User: A tyrosine on a helix near the start of the chain marks this site on the target, an ArsR family transcriptional regulator from Arcobacteraceae.

Target sequence: MVKKAKKDISKNKKNIDYQSKVFALLGSEVRFRIVYLLLNNKELCVCDFCDILEMNQSPISQHLRKLKDAGILENKREKLAIFYFIPYSMREILQLLINSKAKE

Starting minibinder: SAAEMKALKEQSDQAARQYLAEKAQLEEQLKKAGDDPELRRQIEQMMLDAFMAYFNVQINLMAKRMEVAAKDKGDGDDDDFFFDDDFN

Predicted structure:
């Protein structure tokens, strides 16, 4: 039993480590709330996040950068502001991971 | 590098297009199945299998993008990374 389990985790180490990194990224309370907001609002700018989450611009921007680097969100420039949104490729996955509906 | 990130984004977009096309095909089959409970269960299982494969692909690509981003920052970055996940 222990030998089989040791072999199994060694065989699957890279995939397990990958999943662990992604869940750790989303395990941040602030980043979790950012994704939750974008699942429920088409797009938001940094100032919207600052207002809603009652946080300063610098830490919000750092969290947005980490999520963008992972491909969980993207940005687009609309004249005077940069808006963040969840790309279509990620929406269904993130909706599963972050259950945004409390009740029927 | 920027080239690596672009390639990973294209792989993510490609996987999304393939999954959405497969999902659309299976939804059409589900419509044609009508009220046949055995056929509906088969199609719903195929839809779950397709989603789980897609989920695994995207999770792995997210992790790879995180690795590439960390590597790109390390080239000219100091040790003062802000991993302050719990406060602002």
């Amino acid at each position: 039993m222990v030998k089989k389990a040791k072999k199994d985790i060694s065989k699957n180490k890279k995939n397990i480590d990958y999943q662990s990194k992604v869940f750790a990224l989303l395990g941040s309370e602030v980043r979790f709330r950012i994704v939750y907001l974008l699942l429920n609002n088409k797009e938001l700018c940094v100032c919207d996040f600052c207002d809603i989450l009652e946080m300063n611009q610098s830490p919000i921007s750092q969290h947005l950068r980490k999520l963008k680097d992972a491909g969980i969100l993207e940005n687009k420039r609309e004249k005077l502001a940069i808006f963040y949104f969840i790309p279509y490729s990620m929406r269904e996955i993130l909706q599963l991971l972050i259950n945004s509906k409390a009740k029927e | 590098s920027a080239a690596e990130m672009k390639a990973l984004k294209e792989q993510s977009d490609q996987a999304a297009r393939q999954y959405l096309a497969e999902k659309a095909q299976l939804e059409e089959q589900l419509k044609k199945a009508g009220d046949d409970p055995e056929l509906r269960r088969q199609i719903e299982q195929m839809m779950l299998d397709a989603f789980m494969a897609y989920f695994n692909v995207q999770i792995n690509l997210m992790a790879k993008r995180m690795e590439v981003a960390a590597k790109d920052k390390g080239d000219g970055d100091d040790d003062d990374f802000f991993f302050d996940d719990d406060f602002n």

How should I read the comparisons?

Model: Every structure and every shift in binding here comes from computation, with nothing measured. Each variant edits the best binder so far, the incumbent, and is compared with it. Residues belong to the binder unless marked as the target's.

User: What does F55E+R65Q+N88D do? F55 rests against target I93 and L97, R65 meets target A70 and G71, and N88 has no lasting contact.

Model: It ranks far lower, with no reliable placement on the target. Putting a charge against a nonpolar patch is a plausible cause, though losing R65 may also matter.

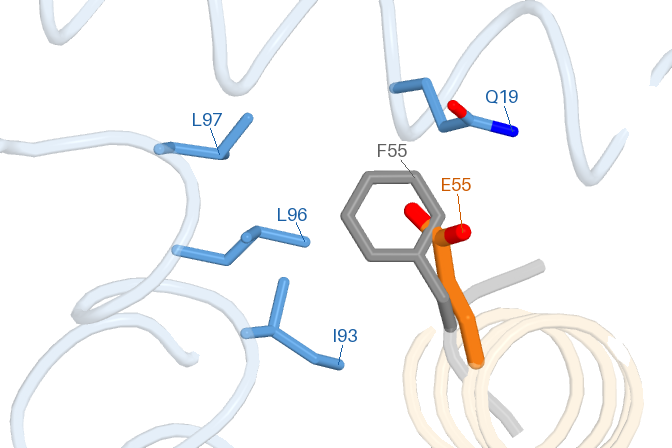
F55E beside target I93, L96 and L97, with the old side chain gray, the new one orange and target residues blue. Only one of the repeated predictions is pictured each time, with dashes for its possible hydrogen bonds; only those that persist from model to model count as bonds in the text.

User: How about F55Y+I59L+D84E? On the second helix, F55 touches target I93 and L97, and I59 touches target Q19 and V22. D84 has no steady partner.

Model: The ranking is about level, so the starting design stays. Y55 keeps only target I93, L59 keeps both partners, and E84 grazes target K66. The replacements on the second helix probably preserve enough nonpolar bulk.

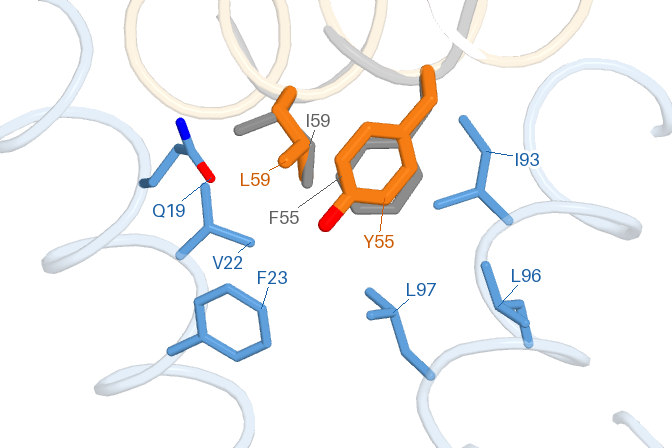
F55Y+I59L with target Q19, V22, I93 and L97.

User: And L20V+A63K+F87M? L20, on the first helix, leans on target Y88, A63 faces target Y18, and F87 makes no stable contact.

Model: This is a large predicted loss, and the complex becomes uncertain. Lysine may crowd target Y18, while valine may fall short of target Y88.

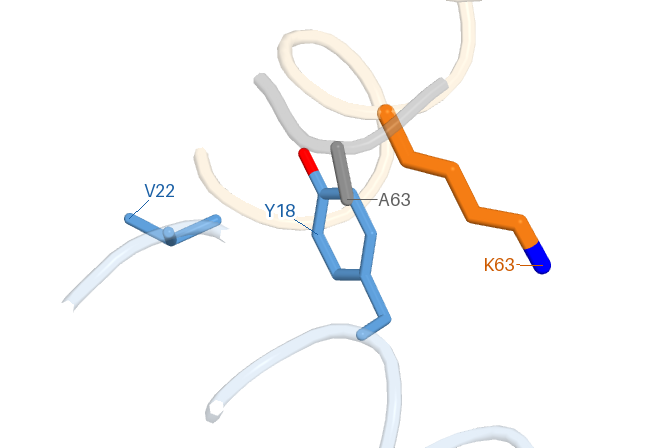
A63K near target Y18 and V22.

User: What happens with L20F+F55M, where L20 meets target Y88 and F55 meets target I93 and L97?

Model: It ranks higher and becomes the incumbent. F20 stays against target Y88, and M55 touches target I93 and L96. An aromatic ring may suit the tyrosine, and flexible methionine may fit the nonpolar patch, but their contributions cannot be separated.

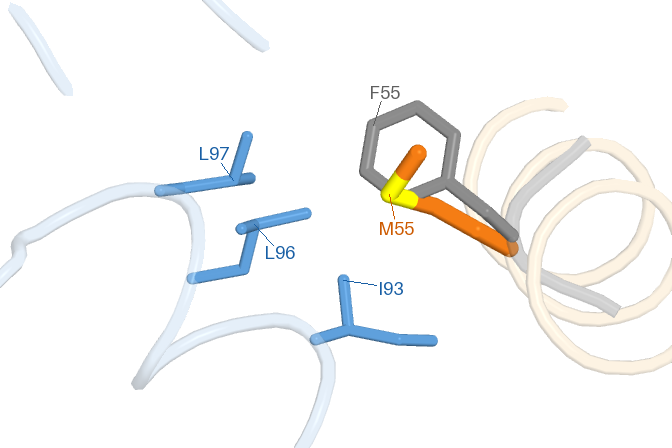
F55M among target I93, L96 and L97.

User: Consider I59N+K64Y+D79K. I59 contacts target Q19 and V22, K64 lies along target Y18, and D79 lacks a steady partner.

Model: These edits are expected to hurt badly, leaving no dependable binding arrangement. Polar asparagine beside target V22 is one suspect, since it would shed water for little return.

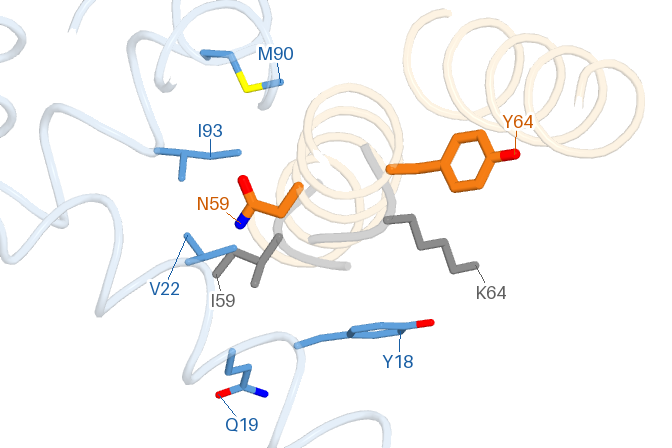
I59N+K64Y overlaid on the incumbent's pose, with target Y18, Q19 and V22.

User: What of F20N+M55A+A63L? F20 touches target Y88, M55 target I93 and L96, and A63 target Y18.

Model: The variant falls far down the ranking. N20 hydrogen-bonds to target Y88 and L63 still meets target Y18, but A55 reaches only target I93. The binder shifts, and E67 loses its salt bridge to target K21. Shrinking two hydrophobic side chains probably costs more than the hydrogen bond repays.

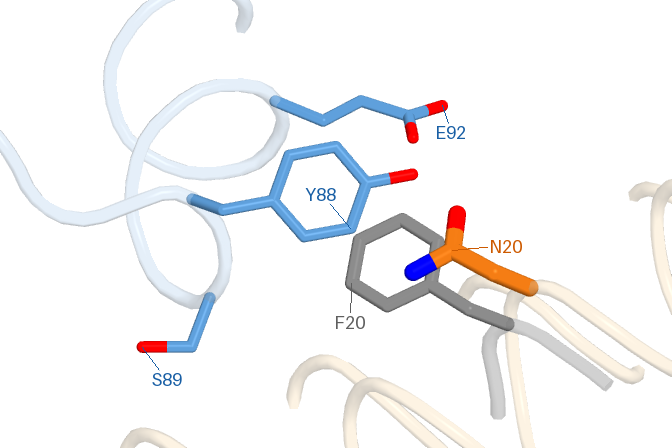
F20N with target Y88, S89 and E92.

User: How does R65H+F81V+F87L fare? R65 sits against target A70, while neither phenylalanine has a regular contact.

Model: A large loss is predicted. Yet H65 touches target D69, A70 and G71 and hydrogen-bonds to the target D69 backbone, while V81 brushes target K66. These contacts do not explain the drop.

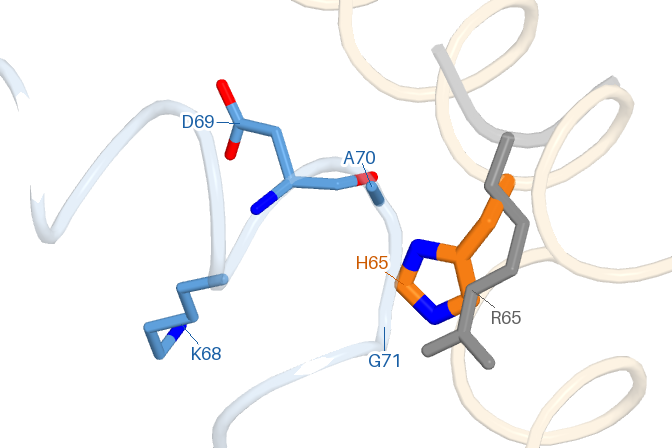
R65H beside target K68, D69, A70 and G71.

User: And I59M+K64L+F81W? I59 meets target Q19 and V22, K64 meets target Y18, and F81 has no settled partner.

Model: This brings a predicted gain, and all three edits carry forward. M59 keeps its partners and adds target F23, L64 rests on target Y18, and W81 grazes target K66. Methionine's reach and leucine's uncharged surface may both help, though no edit is isolated.

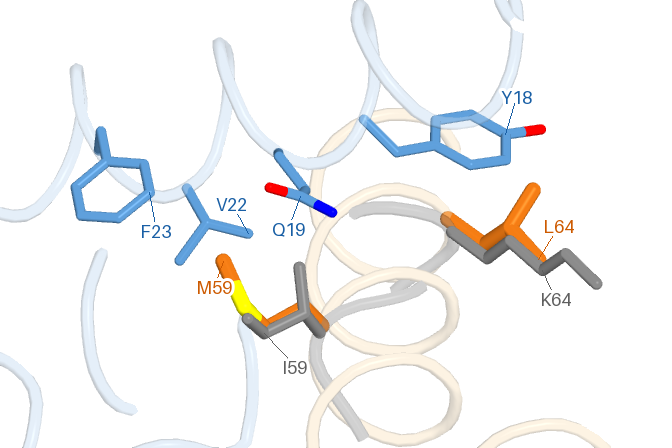
I59M+K64L with target Y18, Q19, V22 and F23.

User: What about N60A+F82I? N60 borders target Y18, and F82, on the third helix, has no steady contact.

Model: It is roughly a tie, and the incumbent stays. The binder shifts, with A60 still against target Y18 and I82 just skimming target K66. The amide of N60 therefore seems dispensable.

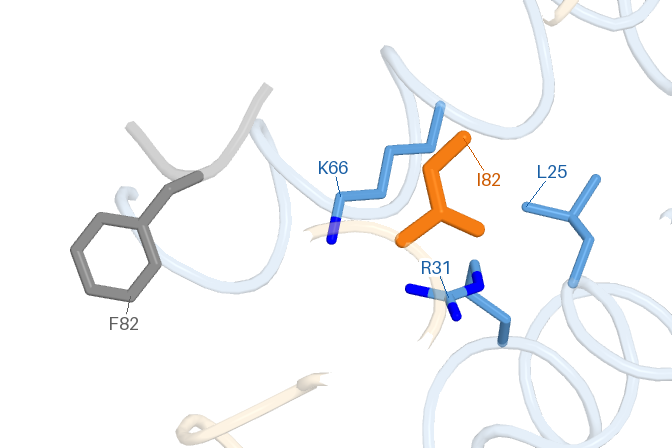
F82I near target L25, R31 and K66, with the old binder overlaid on the new pose.

User: Suppose the edits are Q58W+D75Q+W81S. Q58 touches target M90 and I93, W81 brushes target K66, and D75 has no stable partner.

Model: That ranks far lower, and no trustworthy complex emerges. Tryptophan may be too bulky for the space at position 58, although removing the ring at 81 could contribute.

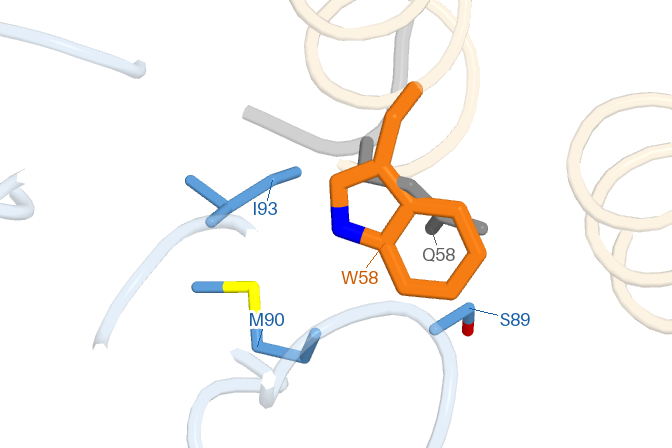
Q58W beside target S89, M90 and I93.

User: Where does F51I+F82Y land? F51 covers target E92, I93 and L96, while F82 holds no regular contact.

Model: It lands about even and is not kept. In a shifted pose, I51 retains target E92 and L96, and Y82 finds no partner. Position 51 apparently tolerates a smaller hydrophobic side chain.

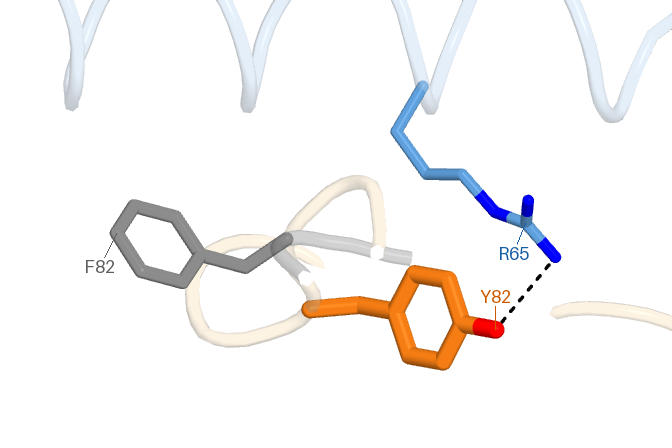
F82Y and target R65, with the old binder superimposed on the new pose.

User: And G76K+F82I, where neither original residue steadily touches the target?

Model: Predicted binding is essentially unchanged, so the incumbent remains. I82 meets target A24 and forms a backbone hydrogen bond with target R31, which also gains a salt bridge from D85. The contacts alone do not show why no gain follows.

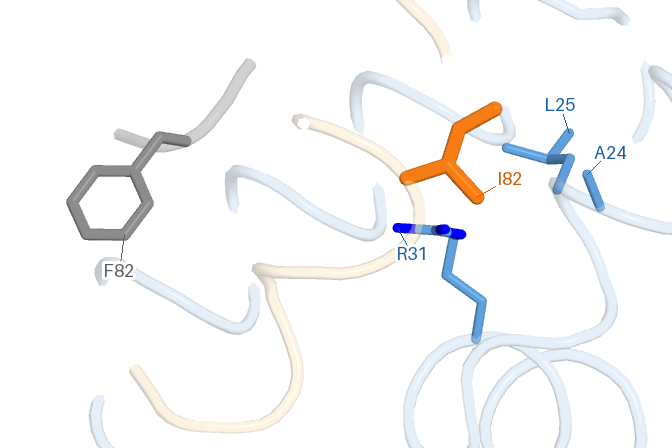
F82I with target A24, L25 and R31, the old binder laid over the new pose.

User: What follows from F20N+N56H+E67L? F20 lies against target Y88, N56 grazes target N15 and Q19, and E67 forms a salt bridge with target K21.

Model: A steep predicted loss follows, and the binder's placement becomes unreliable. Giving up both an aromatic contact and a charge pair could account for it.

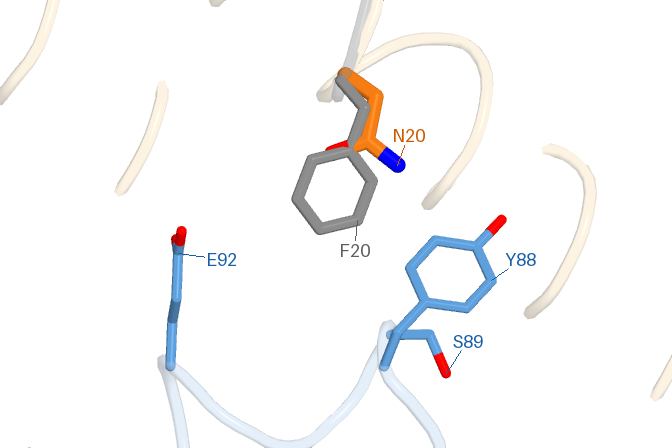
F20N overlaid on the incumbent's pose, near target Y88, S89 and E92.

User: How about S12V+D77G? S12 only brushes target M90, and D77 sits in a loop without a steady partner.

Model: It ranks far below the incumbent. V12 skims target S89 and the binder moves, separating M55 from target L96, Q58 from target M90 and M59 from target V22. Despite new contacts elsewhere, this disturbed packing may be the cost, and either edit could cause it.

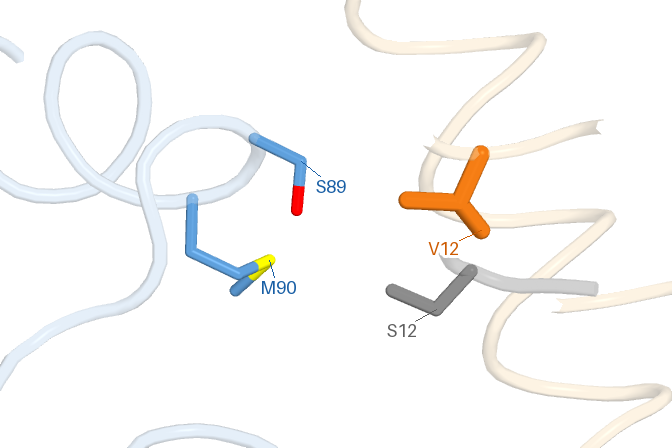
S12V beside target S89 and M90.

User: What does M62L+D86L do? M62 nestles among target V22, I72 and M90, and D86 has no lasting contact.

Model: The pair is expected to hurt. L62 keeps those partners and adds target G71, but the pose shifts and Q58 leaves target M90. Branched leucine may fit less comfortably, though new polar contacts elsewhere make the explanation uncertain.

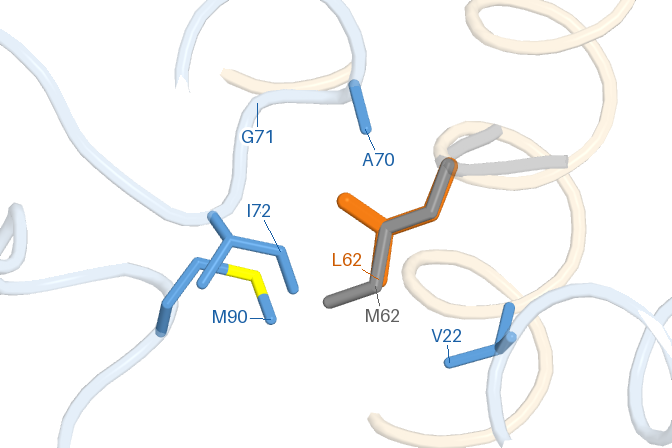
M62L among target V22, G71, I72 and M90.

User: And Y19Q+M55Q+A69P? Y19 hydrogen-bonds to target E92, M55 touches target I93 and L96, and A69 meets target D69.

Model: The predicted loss is large, with no credible docking arrangement. Proline could disrupt the second helix, and glutamine at 55 is probably too polar for its surroundings.

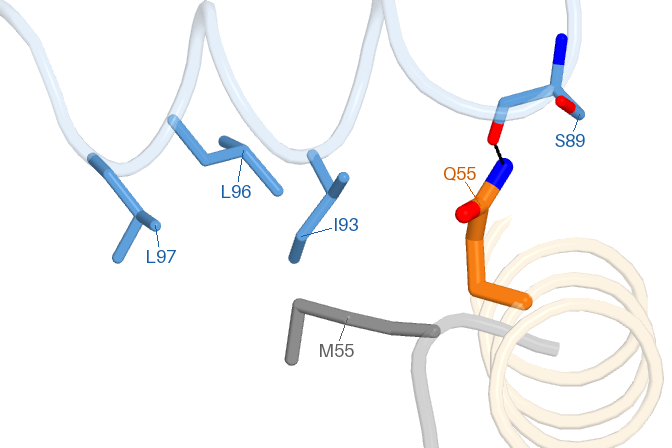
M55Q near target I93, L96 and L97.

User: What about K73R+D78V+F82I? None of the original residues has a steady contact in the incumbent.

Model: It ranks higher and takes over as incumbent. The pose shifts, V78 rests on target K21, and D79 replaces E67 as that lysine's salt-bridge partner. I82 touches target A24 and makes backbone hydrogen bonds with target R31 and K66. Better seating of the third helix may outweigh the like charges of R73 and target K66 lying close together. F82I also appears in level variants, so it seems insufficient alone.

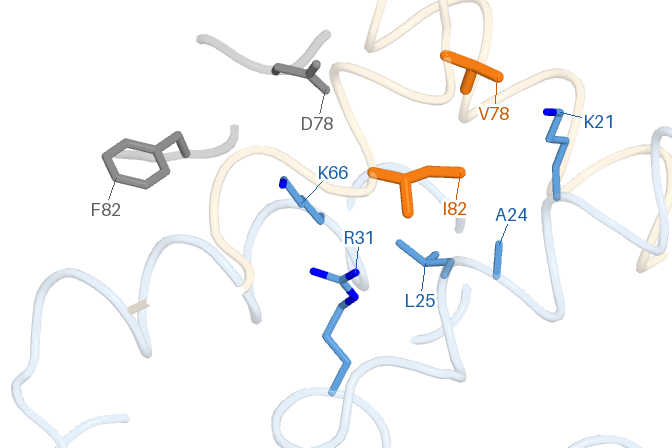
D78V+F82I with target K21, A24, R31 and K66, the old binder overlaid on the new pose.

User: How does F20M+Y54L+V78E compare? F20 meets target Y88, and V78 target K21. Y54 touches target I93 and hydrogen-bonds to the target S89 backbone.

Model: It is expected to hurt considerably. M20 still meets target Y88 and E78 gains a salt bridge to target K21, but L54 cannot make the hydrogen bond and M55 loses target I93. Removing the aromatic rings and the hydroxyl probably outweighs the new charge pairing.

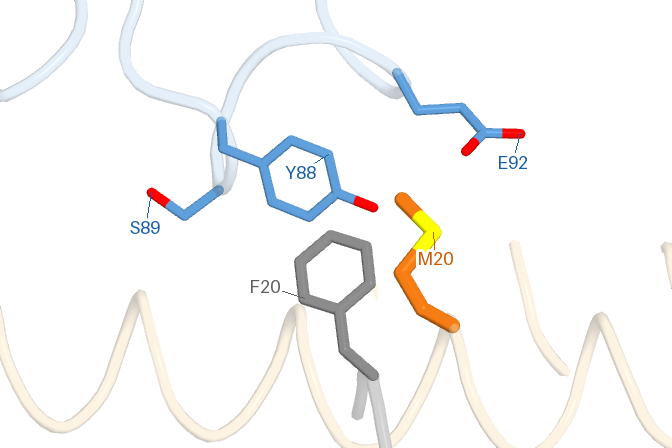
F20M beside target Y88, S89 and E92.

User: Which design is best overall, and what does this target want?

Model: The best carries L20F+F55M+I59M+K64L+K73R+D78V+F81W+F82I. It ranks far higher than the start, and its interface is predicted with confidence.

Final sequence: SAAEMKALKEQSDQAARQYFAEKAQLEEQLKKAGDDPELRRQIEQMMLDAFMAYMNVQMNLMALRMEVAAKDRGDGDVDDWIFDDDFN

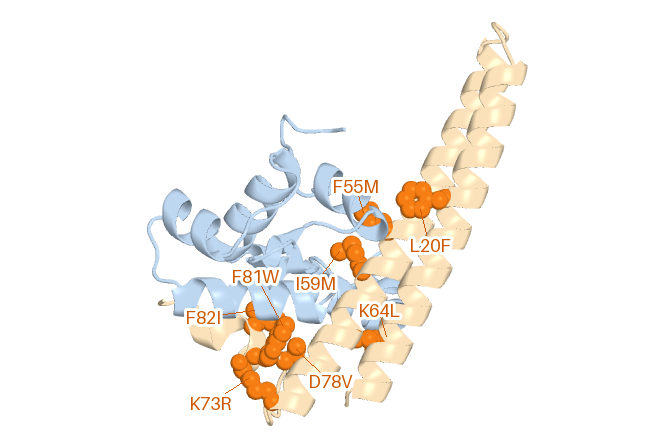
The final complex, with the target pale blue, the binder pale orange and side chains that differ from the start as orange spheres.

The predictions favor a largely hydrophobic face on the second helix. Flexible methionines suit it: M55 against target I93 and L96, M59 against target V22 and F23, and M62 among target V22, I72 and M90. Around them, the favored design sets aromatic F20 against target Y88, and small A63 and nonpolar L64 against target Y18. It keeps Q58 beside target M90, and Y54 and R65 for hydrogen bonds to the target's backbone.

On the third helix and tail, the predictions favor nonpolar residues at 78, 81 and 82 over target K21, L25 and A24, with aspartates pairing with target K21, R31 and K66.

They disfavor variants carrying glutamate, glutamine or alanine at 55, asparagine at 59, leucine at 54 or 62, added bulk at 58 or 63, smaller residues at 20, replacements for R65, or proline at 69. Even edits at the margins can unsettle the modelled packing. Because every variant combines edits, each of these preferences remains an inference.